# Nanobody design against an Acinetobacter ADP-ribosyl-(dinitrogen reductase) hydrolase

This site poses a mixed chemical problem: greasy, aromatic patches lie beside charged loops, so a binder must bury apolar surface without stranding charge. The target is ADP-ribosyl-(dinitrogen reductase) hydrolase from Acinetobacter, possibly only one domain of it. The binder is a nanobody, numbered sequentially along its chain.

Target sequence: MDVEEPALKFVFSPKISTKLADENHNVSEQEVREAFFNSDGRSLIDPREKHKTNPPTLWFVSETNKGRILKVCYVFDGEHTVYVKTAYEATDNIIRIFEKYSN

Starting nanobody: QVQLVESGGGVVQAGGSLRLSCAASGSISNAFTLAWYRQAPGNVRRLVAAIIVRADAINYEDSVRGRFTISRDNAENTVSLQMNSLKPEDTAIYYCNVLFLRRGQGSSYESWGQGTQVTVSS

Computed backbone of the complex, before any changes:
């Protein structure tokens, strides 16, 4: 039963906001939200970050509304808060890895 | 919308075990999270354990880590919480929760059970 439509809360620290806006990333906060909600929901655990965060860092590949293909890395608190760690255009190799390991 | 019914609550001595079960009226295989929350008298409802379904990742509240195990059965549309080494401070109403994302709409929705009482006596 729906009680209320809570939005997921996306947190971008000042450091992350600066990083995403730089020339190497050039990804807006809105594009990250779009990629998240356009996804069919599969995420993978980042094995290089497996023991550096608790909860672990997760990632997925998805499209923005305008069709940009992004890799998004985040930590989820288990409730409603997504802490964004990075996002950037996915390479063909990243897309292949995601599709291979996400069912 | 998915309806949730908890069972398995009761009164147990400290050090004992209980297994909570949550039956869903429909598929939970496409949920974003499956979770158990609890609310002790006079306190806010707090997360106990969550499965992030599509990442196969599990979050536990620190106070229950190593004692509680959340699990799911997609064929039976159930979520369970095995609670071992129970303490009086685990006394609370336990609620099952399922969170879904609405693809392309930027929103989510939840379903909650009515709760089941767990009482741990010393």
């Amino acid at each position: 039963m729906d009680v209320e439509e809570p939005a997921l809360k996306f947190v971008f620290s000042p450091k992350i906001s600066t990083k995403l806006a730089d020339e190497n990333h050039n990804v807006s906060e809105q594009e990250v939200r779009e990629a998240f909600f356009n996804s069919d929901g599969r995420s993978l655990i980042d094995p290089r970050e497996k023991h550096k965060t608790n909860p672990p860092t997760l990632w997925f590949v998805s499209e923005t509304n305008k069709g940009r293909i992004l890799k998004v890395c985040y930590v989820f608190d288990g409730e409603h808060t997504v802490y964004v760690k990075t996002a950037y255009e996915a390479t063909d190799n990243i897309i292949r890895i995601f599709e291979k390991y996400s069912n | 919308q998915v309806q949730l019914v908890e069972s398995g609550g009761g009164v147990v001595q400290a050090g004992g075990s209980l297994r909570l079960s949550c039956a869903a009226s429909g598929s939970i295989s496409n949920a974003f999270t499956l979770a158990w929350y609890r609310q002790a008298p006079g306190n806010v409802r707090r997360l106990v354990a969550a499965i992030i379904v599509r990442a196969d990742a599990i979050n536990y509240e620190d106070s229950v880590r190593g004692r509680f195990t959340i699990s799911r059965d997609n064929a039976e549309n159930t979520v369970s919480l095995q609670m071992n080494s129970l303490k009086p401070e685990d006394t609370a109403i336990y609620y099952c929760n399922v969170l879904f994302l609405r693809r392309g709409q930027g929103s989510s929705y939840e379903s909650w059970g009515q709760g089941t009482q767990v009482t741990v006596s010393s």

Each effect reported here rests on how a structure prediction model scored the interface; structures and outcomes alike are computed, not measured.

On the target, F36, F37, L58 and F76 offer apolar surface, while E4, E5, D40, R42, E79 and H80 bring charge or polarity. In the starting model, the binder's F32 and T33 (CDR1) and I52 (CDR2) met F76, R54 and A55 (CDR2) lay along the loop from G41 to S43, and CDR3 ran past F36, F37, N38 and H80. "The parent" below means the best design so far.

## 1. R103L and S111E

Both mutations fell in CDR3, and predicted affinity was essentially unchanged, so the parent stayed. R103 had packed against the target's N38 and hydrogen-bonded to its backbone; L103 kept only slight contact with F37 and S39. S111 touched nothing steadily, nor did E111. The lost polar contact probably mattered little to the prediction.

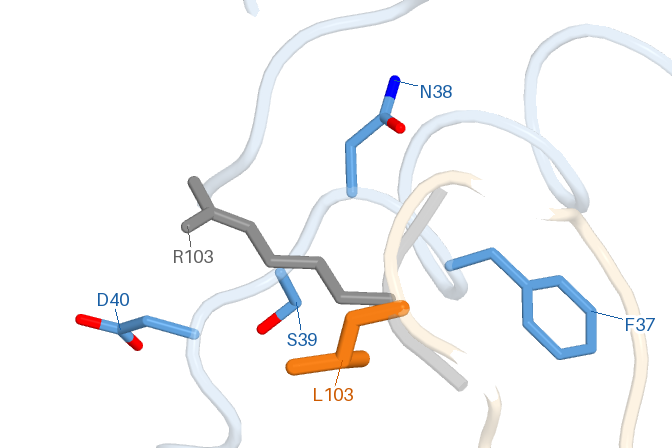
R103L beside the target's F37, N38, S39 and D40, with the old side chain gray, the new one orange and target residues blue. Only one of the repeated predictions is pictured each time, with dashes for its possible hydrogen bonds; only those that persist from model to model count as bonds in the text.

## 2. R54K and A57V

This CDR2 pair was expected to be a stronger binder, and both mutations were carried forward. K54 kept the packing of R54 on the target's G41 and R42. A57 had only grazed I45 and L58, whereas V57 packed on I45 and P56. The larger apolar side chain may have helped, but the pair was not separated. N59 lost its hydrogen bond to the backbone of F76.

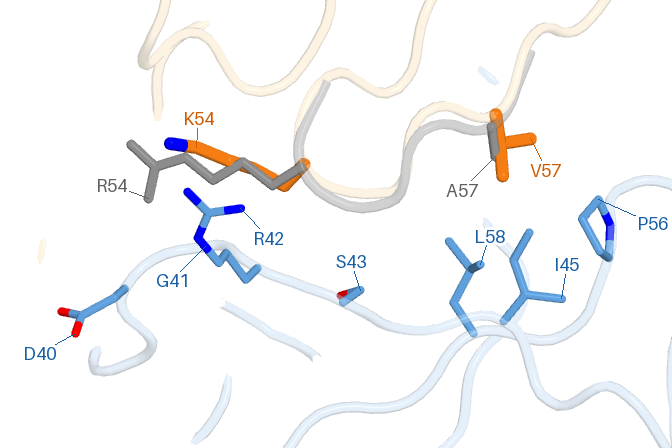
R54K and A57V near the target's D40, G41, R42, S43, I45, P56 and L58.

## 3. K54R and E110D

With arginine back in CDR2 and E110 shortened in CDR3, predicted affinity fell, and the parent was kept. R54 packed on the target's G41 and R42 just as K54 had. D110 kept the hydrogen bond to H80 but lost E110's packing on P6. The shorter acid is a plausible cause, though the two mutations came together.

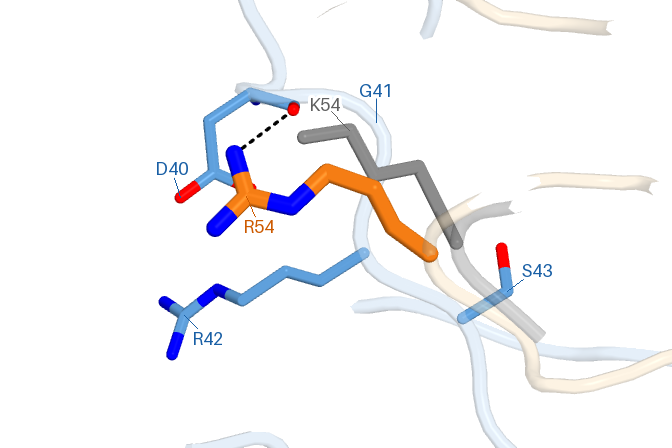
K54R near the target's D40, G41, R42 and S43.

## 4. K54R and R103S

Here K54R was paired with a CDR3 mutation, and the design was predicted to bind about as well as the parent, which remained in place. R54 held G41 and R42 and added packing on D40. R103 had packed on the target's N38 and formed a salt bridge with D40; the small, neutral S103 merely brushed F37. The contacts do not show why this loss cost so little.

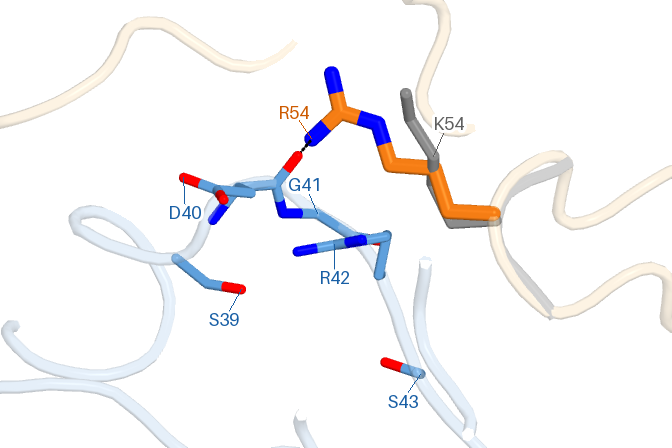
K54R near the target's S39, D40, G41, R42 and S43.

## 5. K54R and A55P

These neighboring CDR2 mutations raised predicted affinity, and both entered the parent. The side chain of R54 now hydrogen-bonded to the backbone of the target's D40, and its own backbone paired with that of S43, despite R54's positive charge lying close to R42. A55 had packed on S43 and L58; P55 kept both and reached I45. Proline's extra apolar surface probably suited I45, but the gain belongs to the pair.

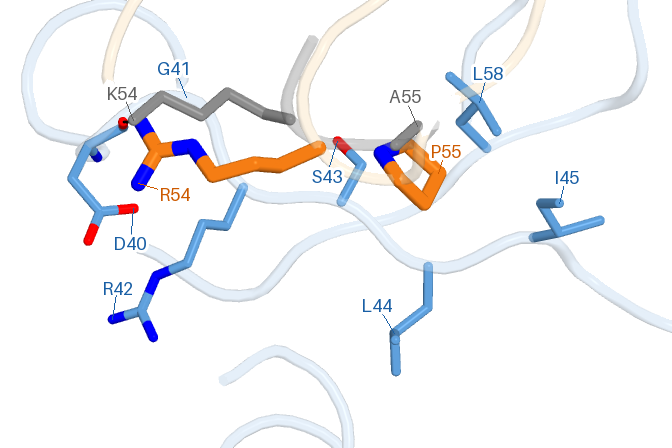
K54R and A55P near the target's D40, G41, R42, S43, L44, I45 and L58.

## 6. P55S and S107K

One CDR2 and one CDR3 mutation made this design a far weaker binder by prediction, so the parent held. S55 still packed on the target's S43 and L58 but lost P55's contact with I45, as might be expected of a smaller, polar side chain. K107, like S107, touched the target only lightly. R54 lost its hydrogen bond to the backbone of D40, and R102 its salt bridge with E5. The size of the drop cannot be assigned to either mutation.

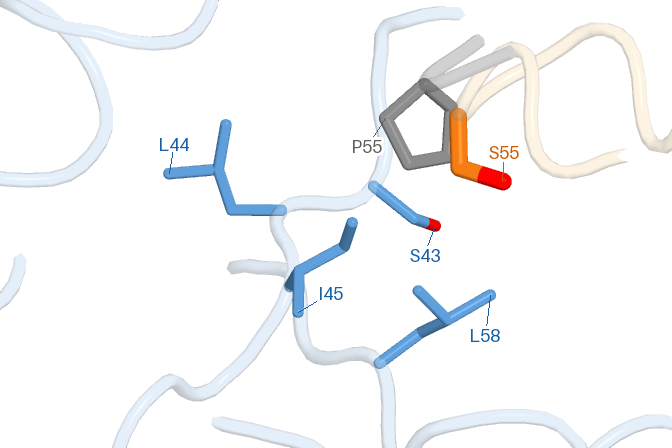
P55S near the target's S43, L44, I45 and L58.

## 7. T33D and R54Y

Predicted affinity fell sharply with this CDR1 and CDR2 pair, and the parent was retained. T33 had packed on the target's F76, while R54 had bonded to D40 and S43 and packed on R42. The model gave no trustworthy placement for the variant, so its new contacts cannot be read. Placing a charged D33 where T33 met an aromatic ring is one likely problem; the share due to Y54 is unknown.

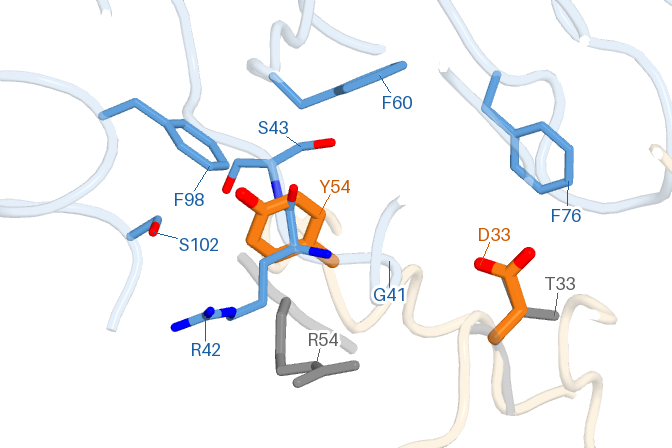
T33D and R54Y laid onto the parent's pose, with the target's G41, R42, S43, F60, F76, F98 and S102.

## 8. N59F and Y109F

Swapping a CDR2 asparagine and a CDR3 tyrosine for phenylalanine left predicted affinity level, and the parent did not change. N59's side chain had hydrogen-bonded to the backbone of the target's D77. F59 gave that up but packed on P55, F76, D77 and G78, so apolar contact may have offset the lost bond. Y109 had only skimmed E4 and P6, and F109 had no steady contact.

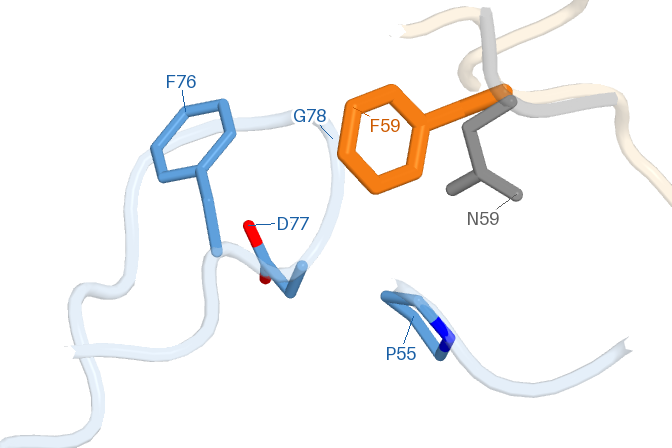
N59F near the target's P55, F76, D77 and G78.

## 9. F32W and P55H

This design, altered in CDR1 and CDR2, was expected to be a weaker binder, and the parent stood. W32 kept the target's F36 and F76 and added L8, Y74 and V82. H55 held I45 and L58 but lost S43. The whole pose moved, and the framework gave up contacts: Y37 with E79 and L47 with G78. The bulkier indole may have forced that shift, so more contact at one residue did not mean a better interface.

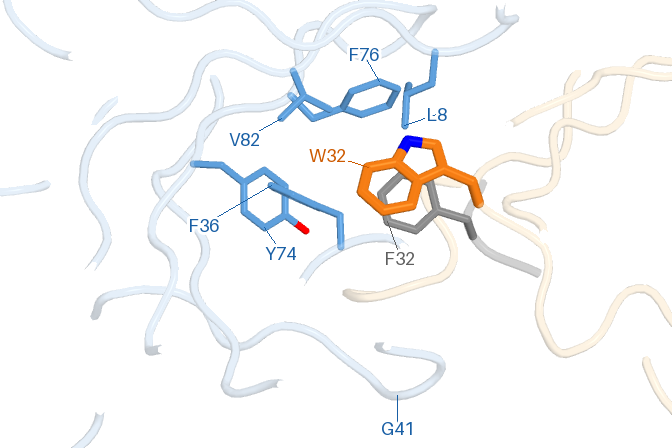
F32W near the target's L8, F36, G41, Y74, F76 and V82.

## 10. G106F and S108Y

Two aromatic residues in CDR3 brought no real change in predicted affinity, and the parent was left as it was. G106 had barely met the target's F37; F106 packed on Q30, R33, E34 and F37. S108's side chain had hydrogen-bonded to the backbone of P6, while Y108 packed on P6, A7, L8 and H80 and hydrogen-bonded to H80. E110 lost its packing on P6. The contacts alone do not explain why so much added surface earned nothing.

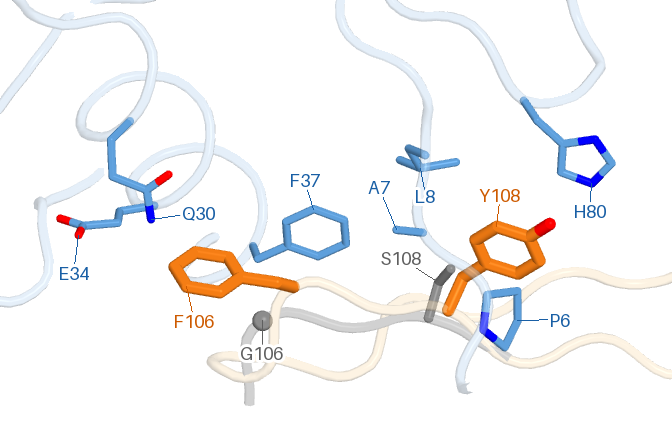
G106F and S108Y near the target's P6, A7, L8, Q30, E34, F37 and H80.

## 11. R54N and V57I

Predicted affinity dropped with this CDR2 pair, and the parent was kept. N54 still packed on the target's R42 and kept the backbone pairing with S43, but lost R54's side-chain hydrogen bond to the backbone of D40. I57 packed on I45 and P56, exactly as V57 had. The shorter N54 is the likelier cause, although I57 was not tested alone.

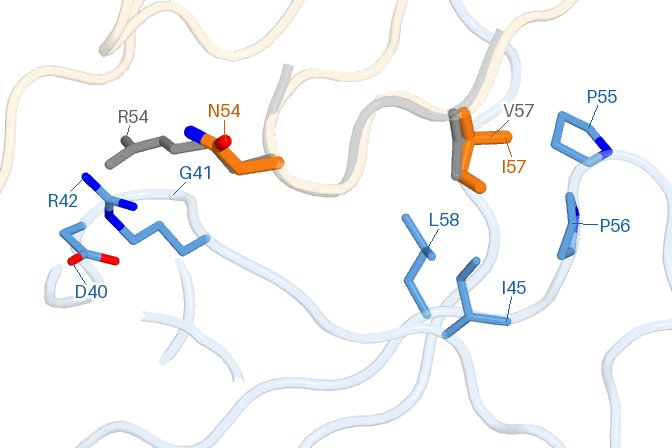
R54N and V57I near the target's D40, G41, R42, I45, P55, P56 and L58.

## 12. P55A and I58T

Again both mutations lay in CDR2, and the design was predicted to bind less well than the parent, which carried on. A55 packed on the target's S43 and L58 but no longer on I45, consistent with its smaller apolar surface. R54 also lost its hydrogen bond to the backbone of D40. Neither I58 nor T58 had steady target contact, yet an indirect effect of I58T cannot be excluded.

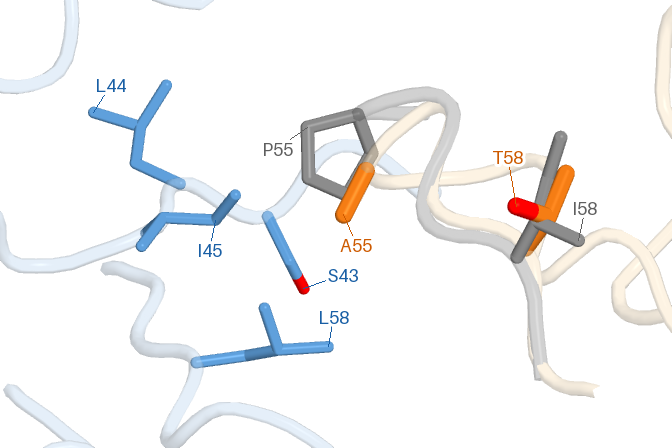
P55A and I58T near the target's S43, L44, I45 and L58.

## 13. T33S and I52S

With serine at one CDR1 and one CDR2 position, the design was expected to be a weaker binder, and the parent remained. S33 still packed on the target's F76, as T33 had. I52 had packed on both L58 and F76; S52 kept only F76. Trading a greasy side chain for a small polar one probably weakened this apolar patch, though the mutations were not separated.

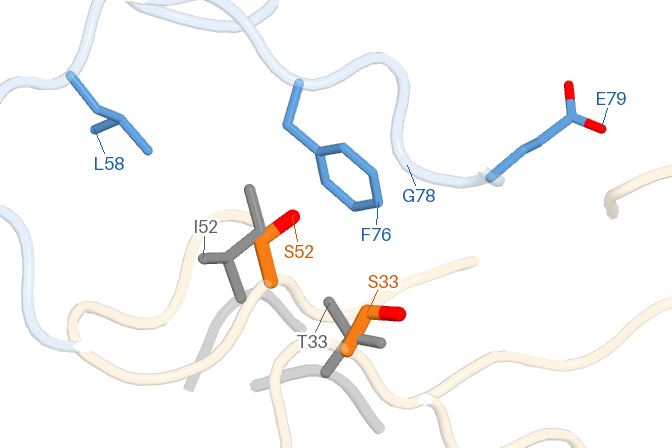
T33S and I52S near the target's L58, F76, G78 and E79.

## 14. N59W and L99G

This CDR2 and CDR3 pair brought a large fall in predicted affinity, and the parent was not replaced. W59 lost N59's hydrogen bond to the backbone of the target's D77 and packed only on P55. L99 had lightly touched L8, E79 and H80; G99 had no steady contact. Tryptophan's bulk may fit poorly here, but the removal of L99's side chain could also be to blame.

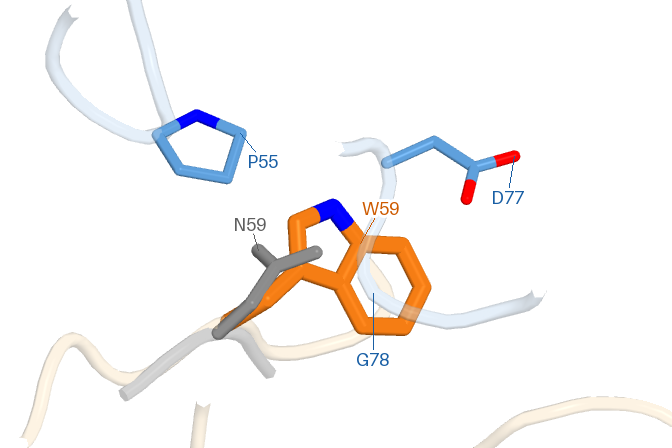
N59W near the target's P55, D77 and G78.

## 15. L101M and G106E

Two CDR3 mutations lowered predicted affinity, so the parent stayed. L101 had packed on the target's F36; M101 kept it and added L8 and F37. E106 hydrogen-bonded to Q30 and packed on F37, but its negative charge sat close to E34. That repulsion is a reasonable suspect, since M101 lost no contact of its own.

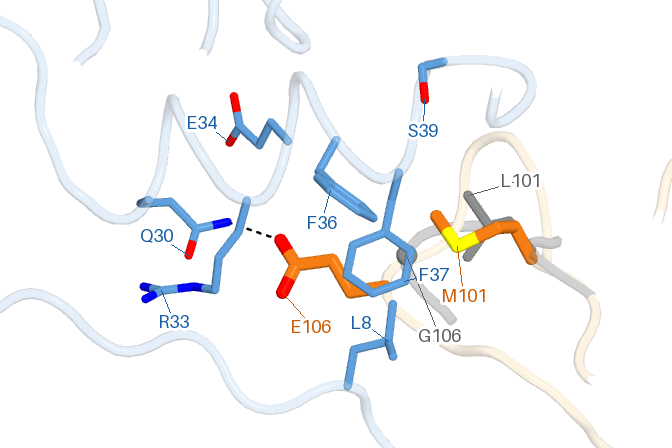
L101M and G106E near the target's L8, Q30, R33, E34, F36, F37 and S39.

## 16. R103K and G106F

Here CDR3 changed at two positions, and predicted affinity held steady, leaving the parent in place. K103 kept its packing on the target's N38 and S39 but not on D40. F106 packed on R33, E34 and F37, where G106 had barely touched F37. R102 lost its salt bridge with E5. That loss may have offset the added aromatic contact.

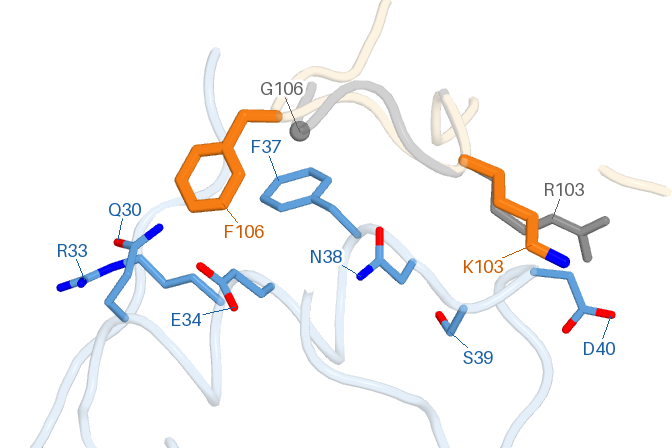
R103K and G106F near the target's Q30, R33, E34, F37, N38, S39 and D40.

## The final design and what this target wants

The best design differed from the start by A55P and A57V, with R54 restored, and its predicted affinity was far higher. The model was confident of its interface.

Final nanobody: QVQLVESGGGVVQAGGSLRLSCAASGSISNAFTLAWYRQAPGNVRRLVAAIIVRPDVINYEDSVRGRFTISRDNAENTVSLQMNSLKPEDTAIYYCNVLFLRRGQGSSYESWGQGTQVTVSS

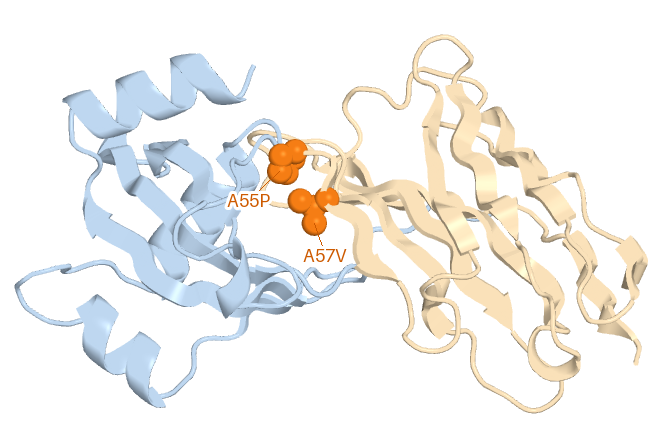
The whole final complex, target pale blue and binder pale orange, with the changed side chains as orange spheres.

The predictions favored a compact, apolar CDR2 edge against the target's I45, P56 and L58. P55 was the best residue tried there: S, H and A all came out worse, though always alongside another mutation. V57 suited its place, and I57 offered no added contact. At 54, a long basic side chain worked best; N and Y appeared only in weaker designs. I52 was best left greasy, and a charge at 33, facing F76, is best avoided.

Position 59 accepted N or F, but W appeared only in a much weaker design. F32 was favored over the larger W, with the caveat that P55 changed too. In CDR3, E110 seemed worth keeping at full length, and L101 was not improved by M. Position 103 tolerated R, L, S and K, so its polar contacts looked dispensable. Position 106 tolerated F but gained nothing from it, and a negative charge there, near E34, is a risk. Y37, L47 and A50 also touched the target but were never varied, so their needs remain open.